# Substitutions in a minibinder against a Tetragenococcus ATPase

The binder covers a patch of a Tetragenococcus ATPase where helices, strands and loops meet, mixing aromatic and other nonpolar side chains with charged ones. The 63-residue minibinder reaches it with an N-terminal loop and three helices. All structures and binding outcomes here are computed predictions, not laboratory measurements.

Target, possibly a single domain: MEENFYFKGSTLQVEYSLTIPVDTNIVWDHLTKTEDIAKWFQEIETGELKPDGYMLFRLPDSEITMPILSFIQDSEIAYEWGGIGSVRFKLTPISEGTKLDFYESLPEDFSHRIRDITGWSLALERLKQTILGKQTTFDMDKFQETENRYREMINNLKL

Starting binder, the initial lead: MSRDDYYPKDAADKVAEAYKEELEEAAKKSEEDALDFIRDMYMTFGKKAYKKYKEELKEILKQ

Structure prediction before any mutation:
């Protein structure tokens, strides 16, 4: 997975890129259908898939509405994340399958930005492995190692 | 594959131990800060981490 971080003003911009060796419609279903999303990110649910639609984040006793910021069928979906942040997924058909480009934008006052981008990094790897029918398990040591690596990379941008 | 199979049985304990001091620091500031921390942990680590931190917060606030 390729990783790129930069600042636009005080807002952290995150770019992750990976190739998934399957047709784009399969990857799209895993981004947009609740039953397929649940295989890799159970708290995200589909609401209304349209430009002014929404996704849902399921909490134990409530839900957070996440307005859709961009929607192009089979190609792109973006929505609000954590209130003041955003995430975007862009799919490109390629000869090896599907290129997935992930973008996250986190303003300065977004709580625990490094932990959040680390969570998305592991979630995207789980998405790929899930689509490929591979079993994965959560590894807290890998999470902390990745979080520390990202913290160092981002701190070096401020120098 | 079930999402329960993804999280080892000790995952919630490992997460709770890794960030235990952060919960304690947030709770010293306010209950609102502690609940915000727990929500952020839910968004990153899921339901089992949330439940464990909610129980720990109840014990802290009994004092």

Substitutions always refer to the binder, and each variant is made from the current lead and compared with it.

## M1Q/Y19W

What happens when tryptophan replaces Y19 in helix 1 and glutamine replaces M1?

Result: The pair is predicted to impair binding. Binder Y19 lies against target R115 and M140 and hydrogen-bonds to E147. Tryptophan keeps the first two contacts and reaches F143 but loses the hydrogen bond, a plausible cost. Position 1 still touches target Q135, while the binder's P8 and F45 lose contact with target F138 and M140, respectively.

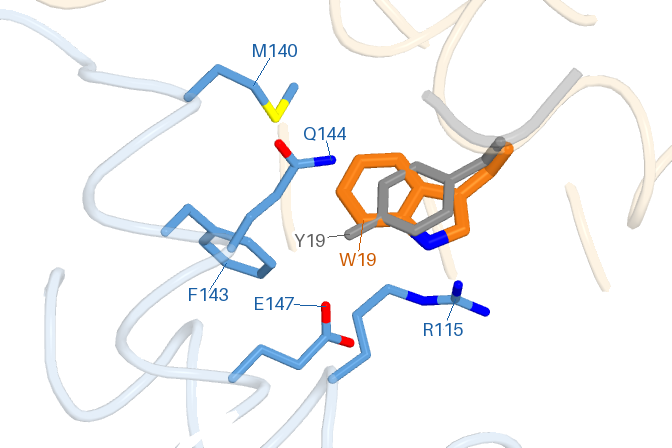
Y19W near target R115, M140 and E147, with the old side chain gray, the new one orange and target residues blue. Dashes in these pictures mark polar contacts in a single prediction; the description keeps to bonds found in a majority of the models.

## R3K/A11Y

How does lysine at loop position 3 fare alongside tyrosine at position 11 in helix 1?

Result: This variant scores about level with the current lead, which stays. Y11 rests on target F138, which alanine only grazes, but K3 gives up arginine's contact with target Q42. A gain and a loss may cancel.

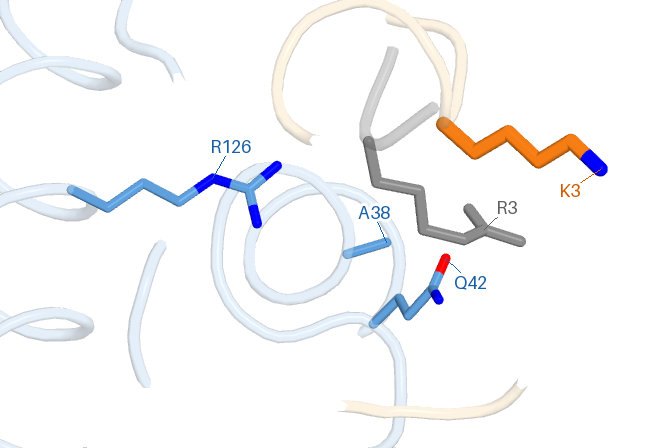
R3K near target A38, Q42 and R126.

## A11S/Y19H

Can helix 1 take serine at 11 and histidine at 19?

Result: Predicted binding is greatly impaired. No reliable pose emerges, so the new contacts are unknown. Histidine is shorter than tyrosine and may fail to reach target E147, while serine offers little to the ring of target F138.

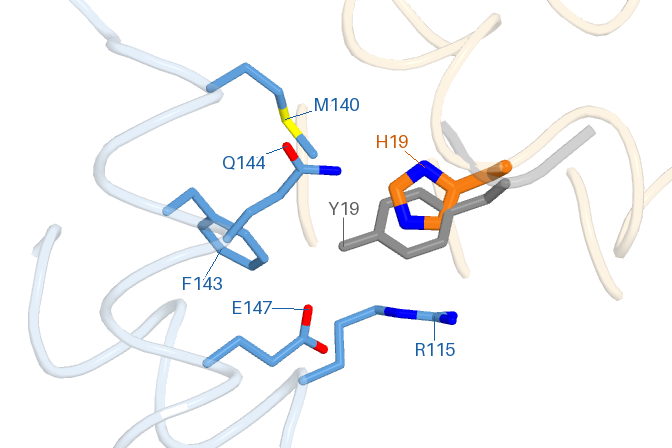
Y19H near target R115, M140 and E147.

## Y7H/F37N

What follows from making two aromatic positions more polar?

Result: The variant scores far below the current lead and cannot be placed with confidence. In the lead, loop residue Y7 lies on target F138, and F37 in helix 2 just brushes target H112 and R115. Losing nonpolar surface could weaken either the interface or the binder's fold.

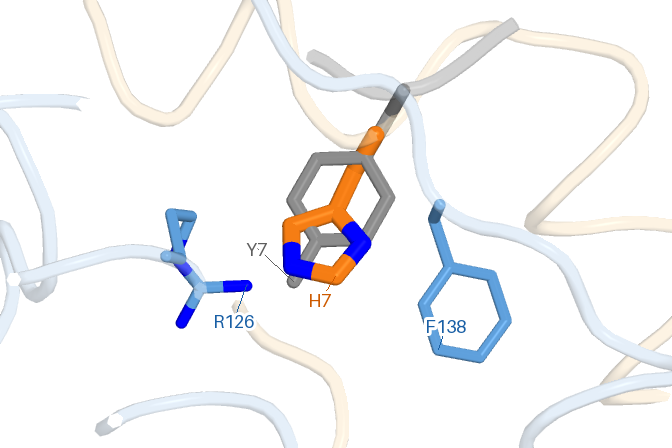
Y7H near target R126 and F138.

## Y19R/D40A

How do arginine at 19 and alanine at 40 in helix 2 perform?

Result: They are predicted to impair binding severely, leaving the pose uncertain. Arginine could pair with target E147, but would also bring positive charge near target R115. Alanine cannot make the hydrogen bond that binder D40 forms with target S111. Either change could be responsible.

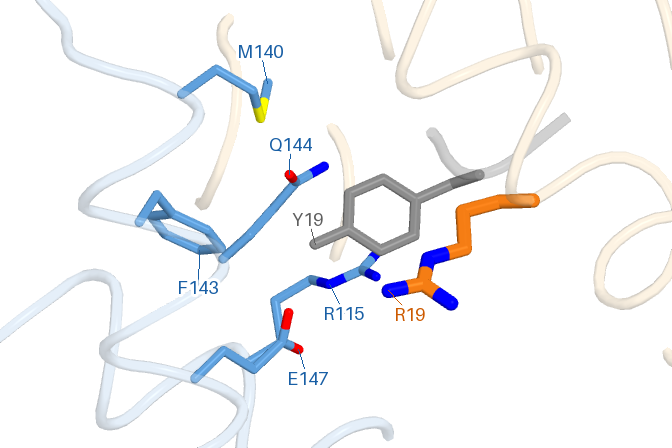
Y19R near target R115, M140 and E147.

## P8Y/Y42V

What if the loop gains a tyrosine and helix 2 loses one?

Result: Predicted binding is essentially unchanged, and the lead stays. Y8 touches target F138, as proline does. V42 retains contact with target E43, F57 and L59, but loses P60 and tyrosine's hydrogen bond to the R58 backbone. The binder's N-terminal contacts also rearrange, which may compensate.

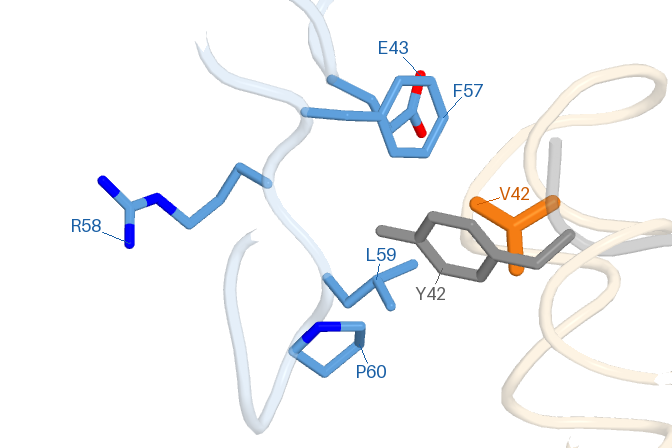
Y42V near target E43, F57, R58, L59 and P60.

## Y6M/D40N

What is the effect of methionine at loop position 6 with asparagine at 40?

Result: The combination scores below the current lead, with no dependable pose. Binder Y6 nestles against target R126, T136, T137 and F138, and a flexible methionine may fill that site less well. Asparagine also removes a negative charge beside target S111 and H112.

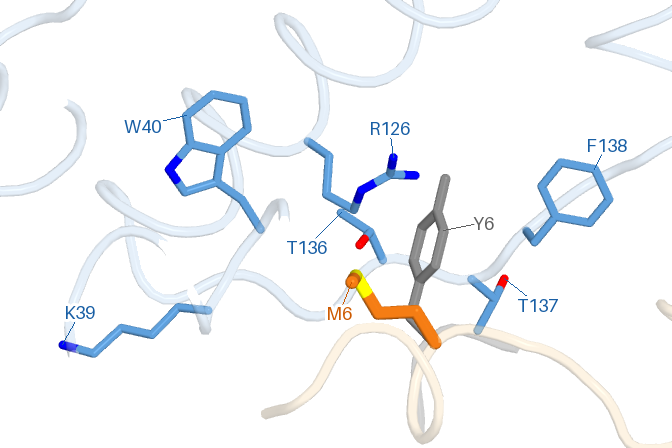
Y6M near target R126, T136, T137 and F138.

## A11Y/M41Q

How does tyrosine at 11 behave when paired with glutamine at 41 in helix 2?

Result: This pair is predicted to improve binding and becomes the current lead. Y11 again settles on target F138. Q41 makes only glancing contact with target R115, where methionine packs, though a polar amide may suit that charged neighbor. Since A11Y brings no net gain with R3K, the credit cannot be assigned to it alone.

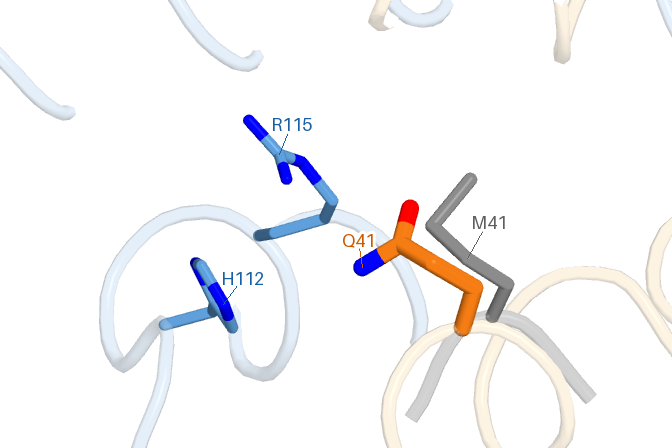
M41Q near target H112 and R115.

## Y6F/T44L

What comes of making positions 6 and 44 more hydrophobic?

Result: The variant falls below the current lead in predicted binding. F6 shifts to target Q135, abandoning tyrosine's contacts and the backbone hydrogen bond to F138. In helix 2, position 44 trades target F143 for R115, and binder Y19 loses contact with target E147. The bulkier leucine may disturb the fit.

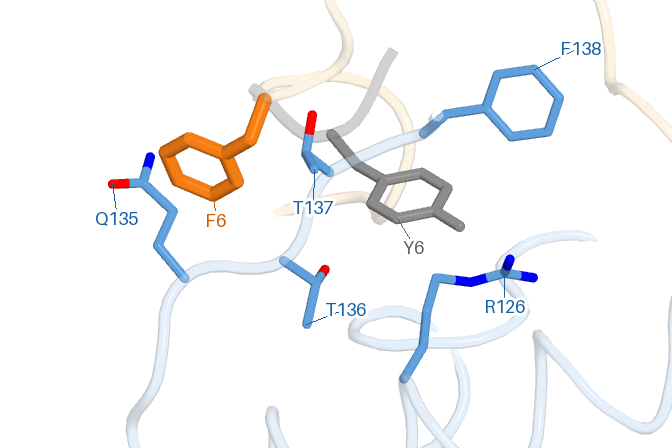
Y6F near target R126, Q135, T136, T137 and F138.

## R3K/Y6F

Does the loop accommodate two conservative substitutions together?

Result: Together they are predicted to impair binding. Here F6 keeps all of tyrosine's contacts, so Y6F does not by itself force the shift just seen. K3 still touches target Q42 but lacks the salt bridge to target E43 that R3 makes in the current lead.

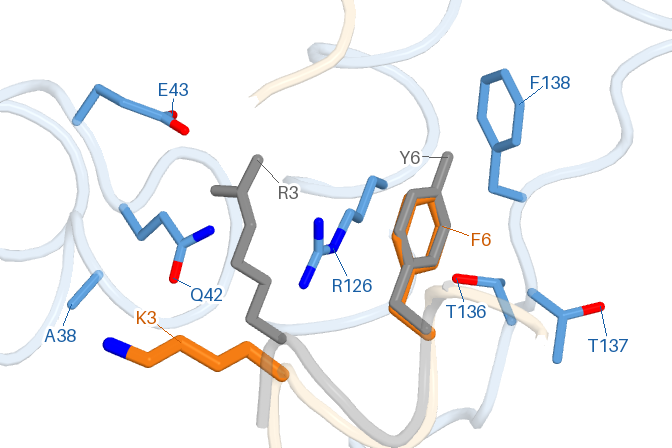
R3K and Y6F near target Q42, E43, R126 and F138.

## D13E/Y53F

What do glutamate at 13 in helix 1 and phenylalanine at 53 in helix 3 contribute?

Result: The variant scores above the current lead and replaces it. Neither position steadily touches the target, before or after. Elsewhere, binder A18 gains target M140 and Q144, binder Y42 loses target E43 and R58, and binder Y50 leaves target P60. Glutamate favors helices more than aspartate does, so the benefit may be indirect.

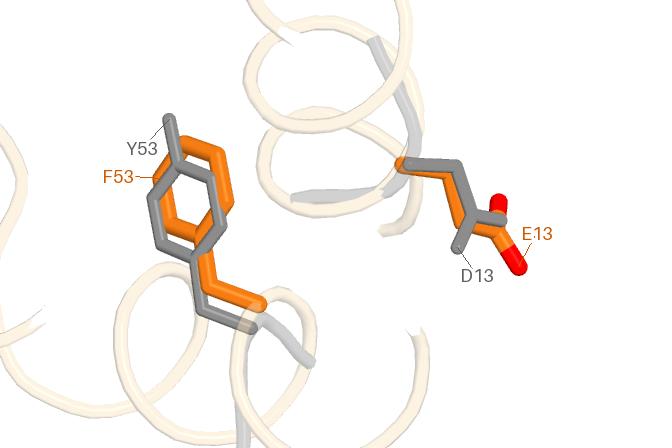
D13E and Y53F, with no target residue close enough to draw.

## R3K/Y6F with E13 and F53 present

How does the same loop pair fare in this background?

Result: It again scores below the current lead. Both positions keep their target partners, and the one loss is between binder A18 and target M140. The contacts leave the drop largely unexplained, and the E43 salt bridge is absent from this lead, so it cannot account for both outcomes.

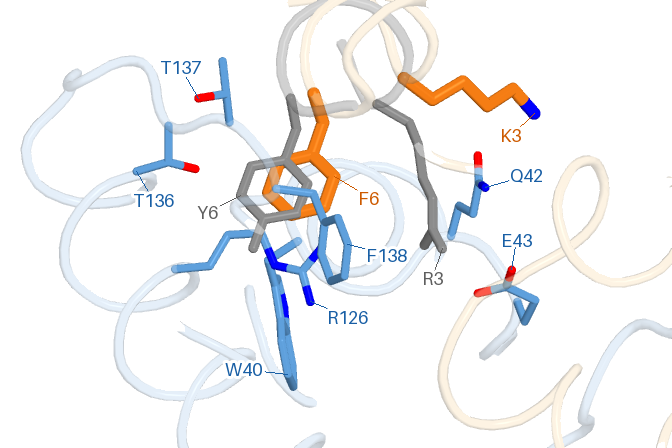
R3K and Y6F near target Q42, E43, R126 and F138.

## K14I/Y19E

What happens with isoleucine at 14 and glutamate at 19 in helix 1?

Result: A large impairment of binding is predicted, and the pose is unreliable. In the lead, both positions touch target M140. Glutamate removes the ring and could repel target E147, while branched isoleucine may suit the helix less well than lysine.

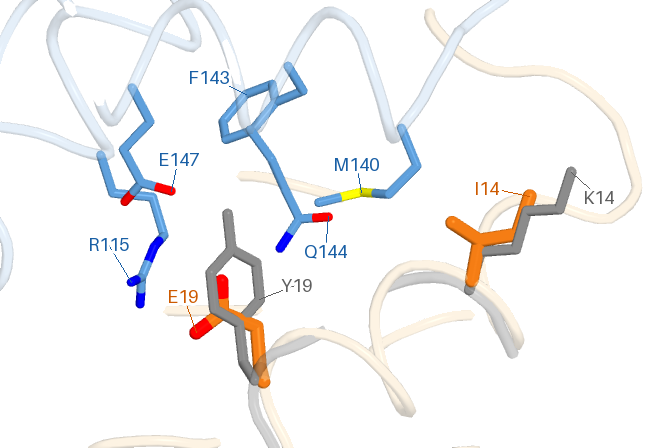
K14I and Y19E, laid onto the earlier design's pose, near target R115, M140 and E147.

## Q41F/Y42L

How do two nonpolar side chains perform side by side in helix 2?

Result: This variant scores far below the current lead. There, Q41 hydrogen-bonds to target R115, whereas phenylalanine can only lie against it. L42 keeps target L59 and P60 but loses F57. Binder A18 and Y19 also lose contact with target Q144 and E147. Because valine is tolerated at 42 alongside P8Y, suspicion leans toward position 41.

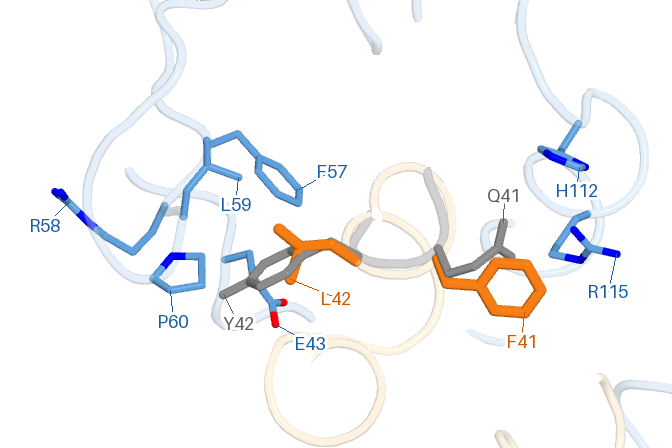
Q41F and Y42L near target F57, L59, P60 and R115.

## E32K/Q41M

What if methionine returns to 41 while position 32 in helix 2 reverses charge?

Result: Predicted binding suffers heavily. M41 contacts target R115 without the hydrogen bond, and binder A18 loses target M140 and Q144. This fits a preference for glutamine at 41, although E32K, which has no steady target partner, could contribute indirectly.

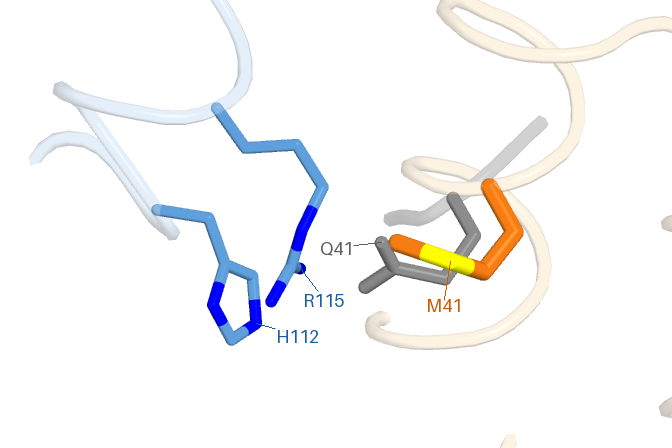
Q41M near target H112 and R115.

## K48E/E56L

What do glutamate at 48 and leucine at 56 do in helix 3?

Result: They are predicted to improve binding, and the variant becomes the current lead. Neither position holds a steady target contact, before or after, and binder A18 loses target M140. The contacts do not explain the gain, which might arise from the binder's stability or charge.

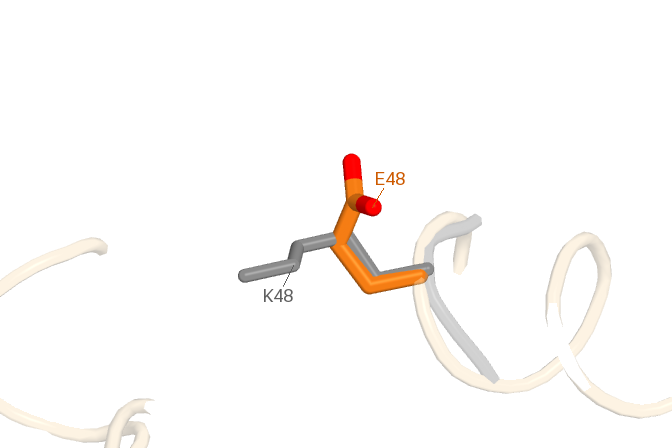
K48E, with no target residue close enough to draw.

## What this target wants from a binder

The best design carries A11Y/D13E/M41Q/K48E/Y53F/E56L and scores far above the start, with a confidently predicted interface.

Final binder: MSRDDYYPKDYAEKVAEAYKEELEEAAKKSEEDALDFIRDQYMTFGKEAYKKFKELLKEILKQ

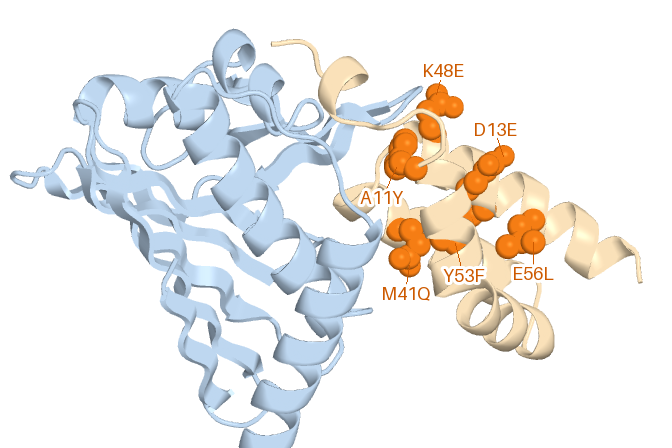
The final complex, with the target pale blue, the binder pale orange and side chains that differ from the start as orange spheres.

Substitutions come in pairs, so single-position preferences remain inferences. The predictions favor surrounding target F138 with binder Y6, Y7, P8, Y11, V15 and F45, keeping Y6's backbone hydrogen bond and the neighboring R3. They favor tyrosine at 19, whose ring meets target R115 and M140 while its hydroxyl reaches E147. Target R115 appears to suit polar partners: a hydrogen bond from binder Q41 and a salt bridge from E22.

In helix 2, the favored design keeps F37 and D40 against target H112, and the small T44 against F143. Nonpolar surface from binder Y42 and M43 covers target F57, L59, P60 and W81, with some apparent latitude at 42. The retained substitutions at 13, 48, 53 and 56 suggest that positions away from the interface matter too.

The predictions argue against replacing Y6, Y19 or D40, or exchanging Q41 for a nonpolar residue, since every variant that does so scores below its lead.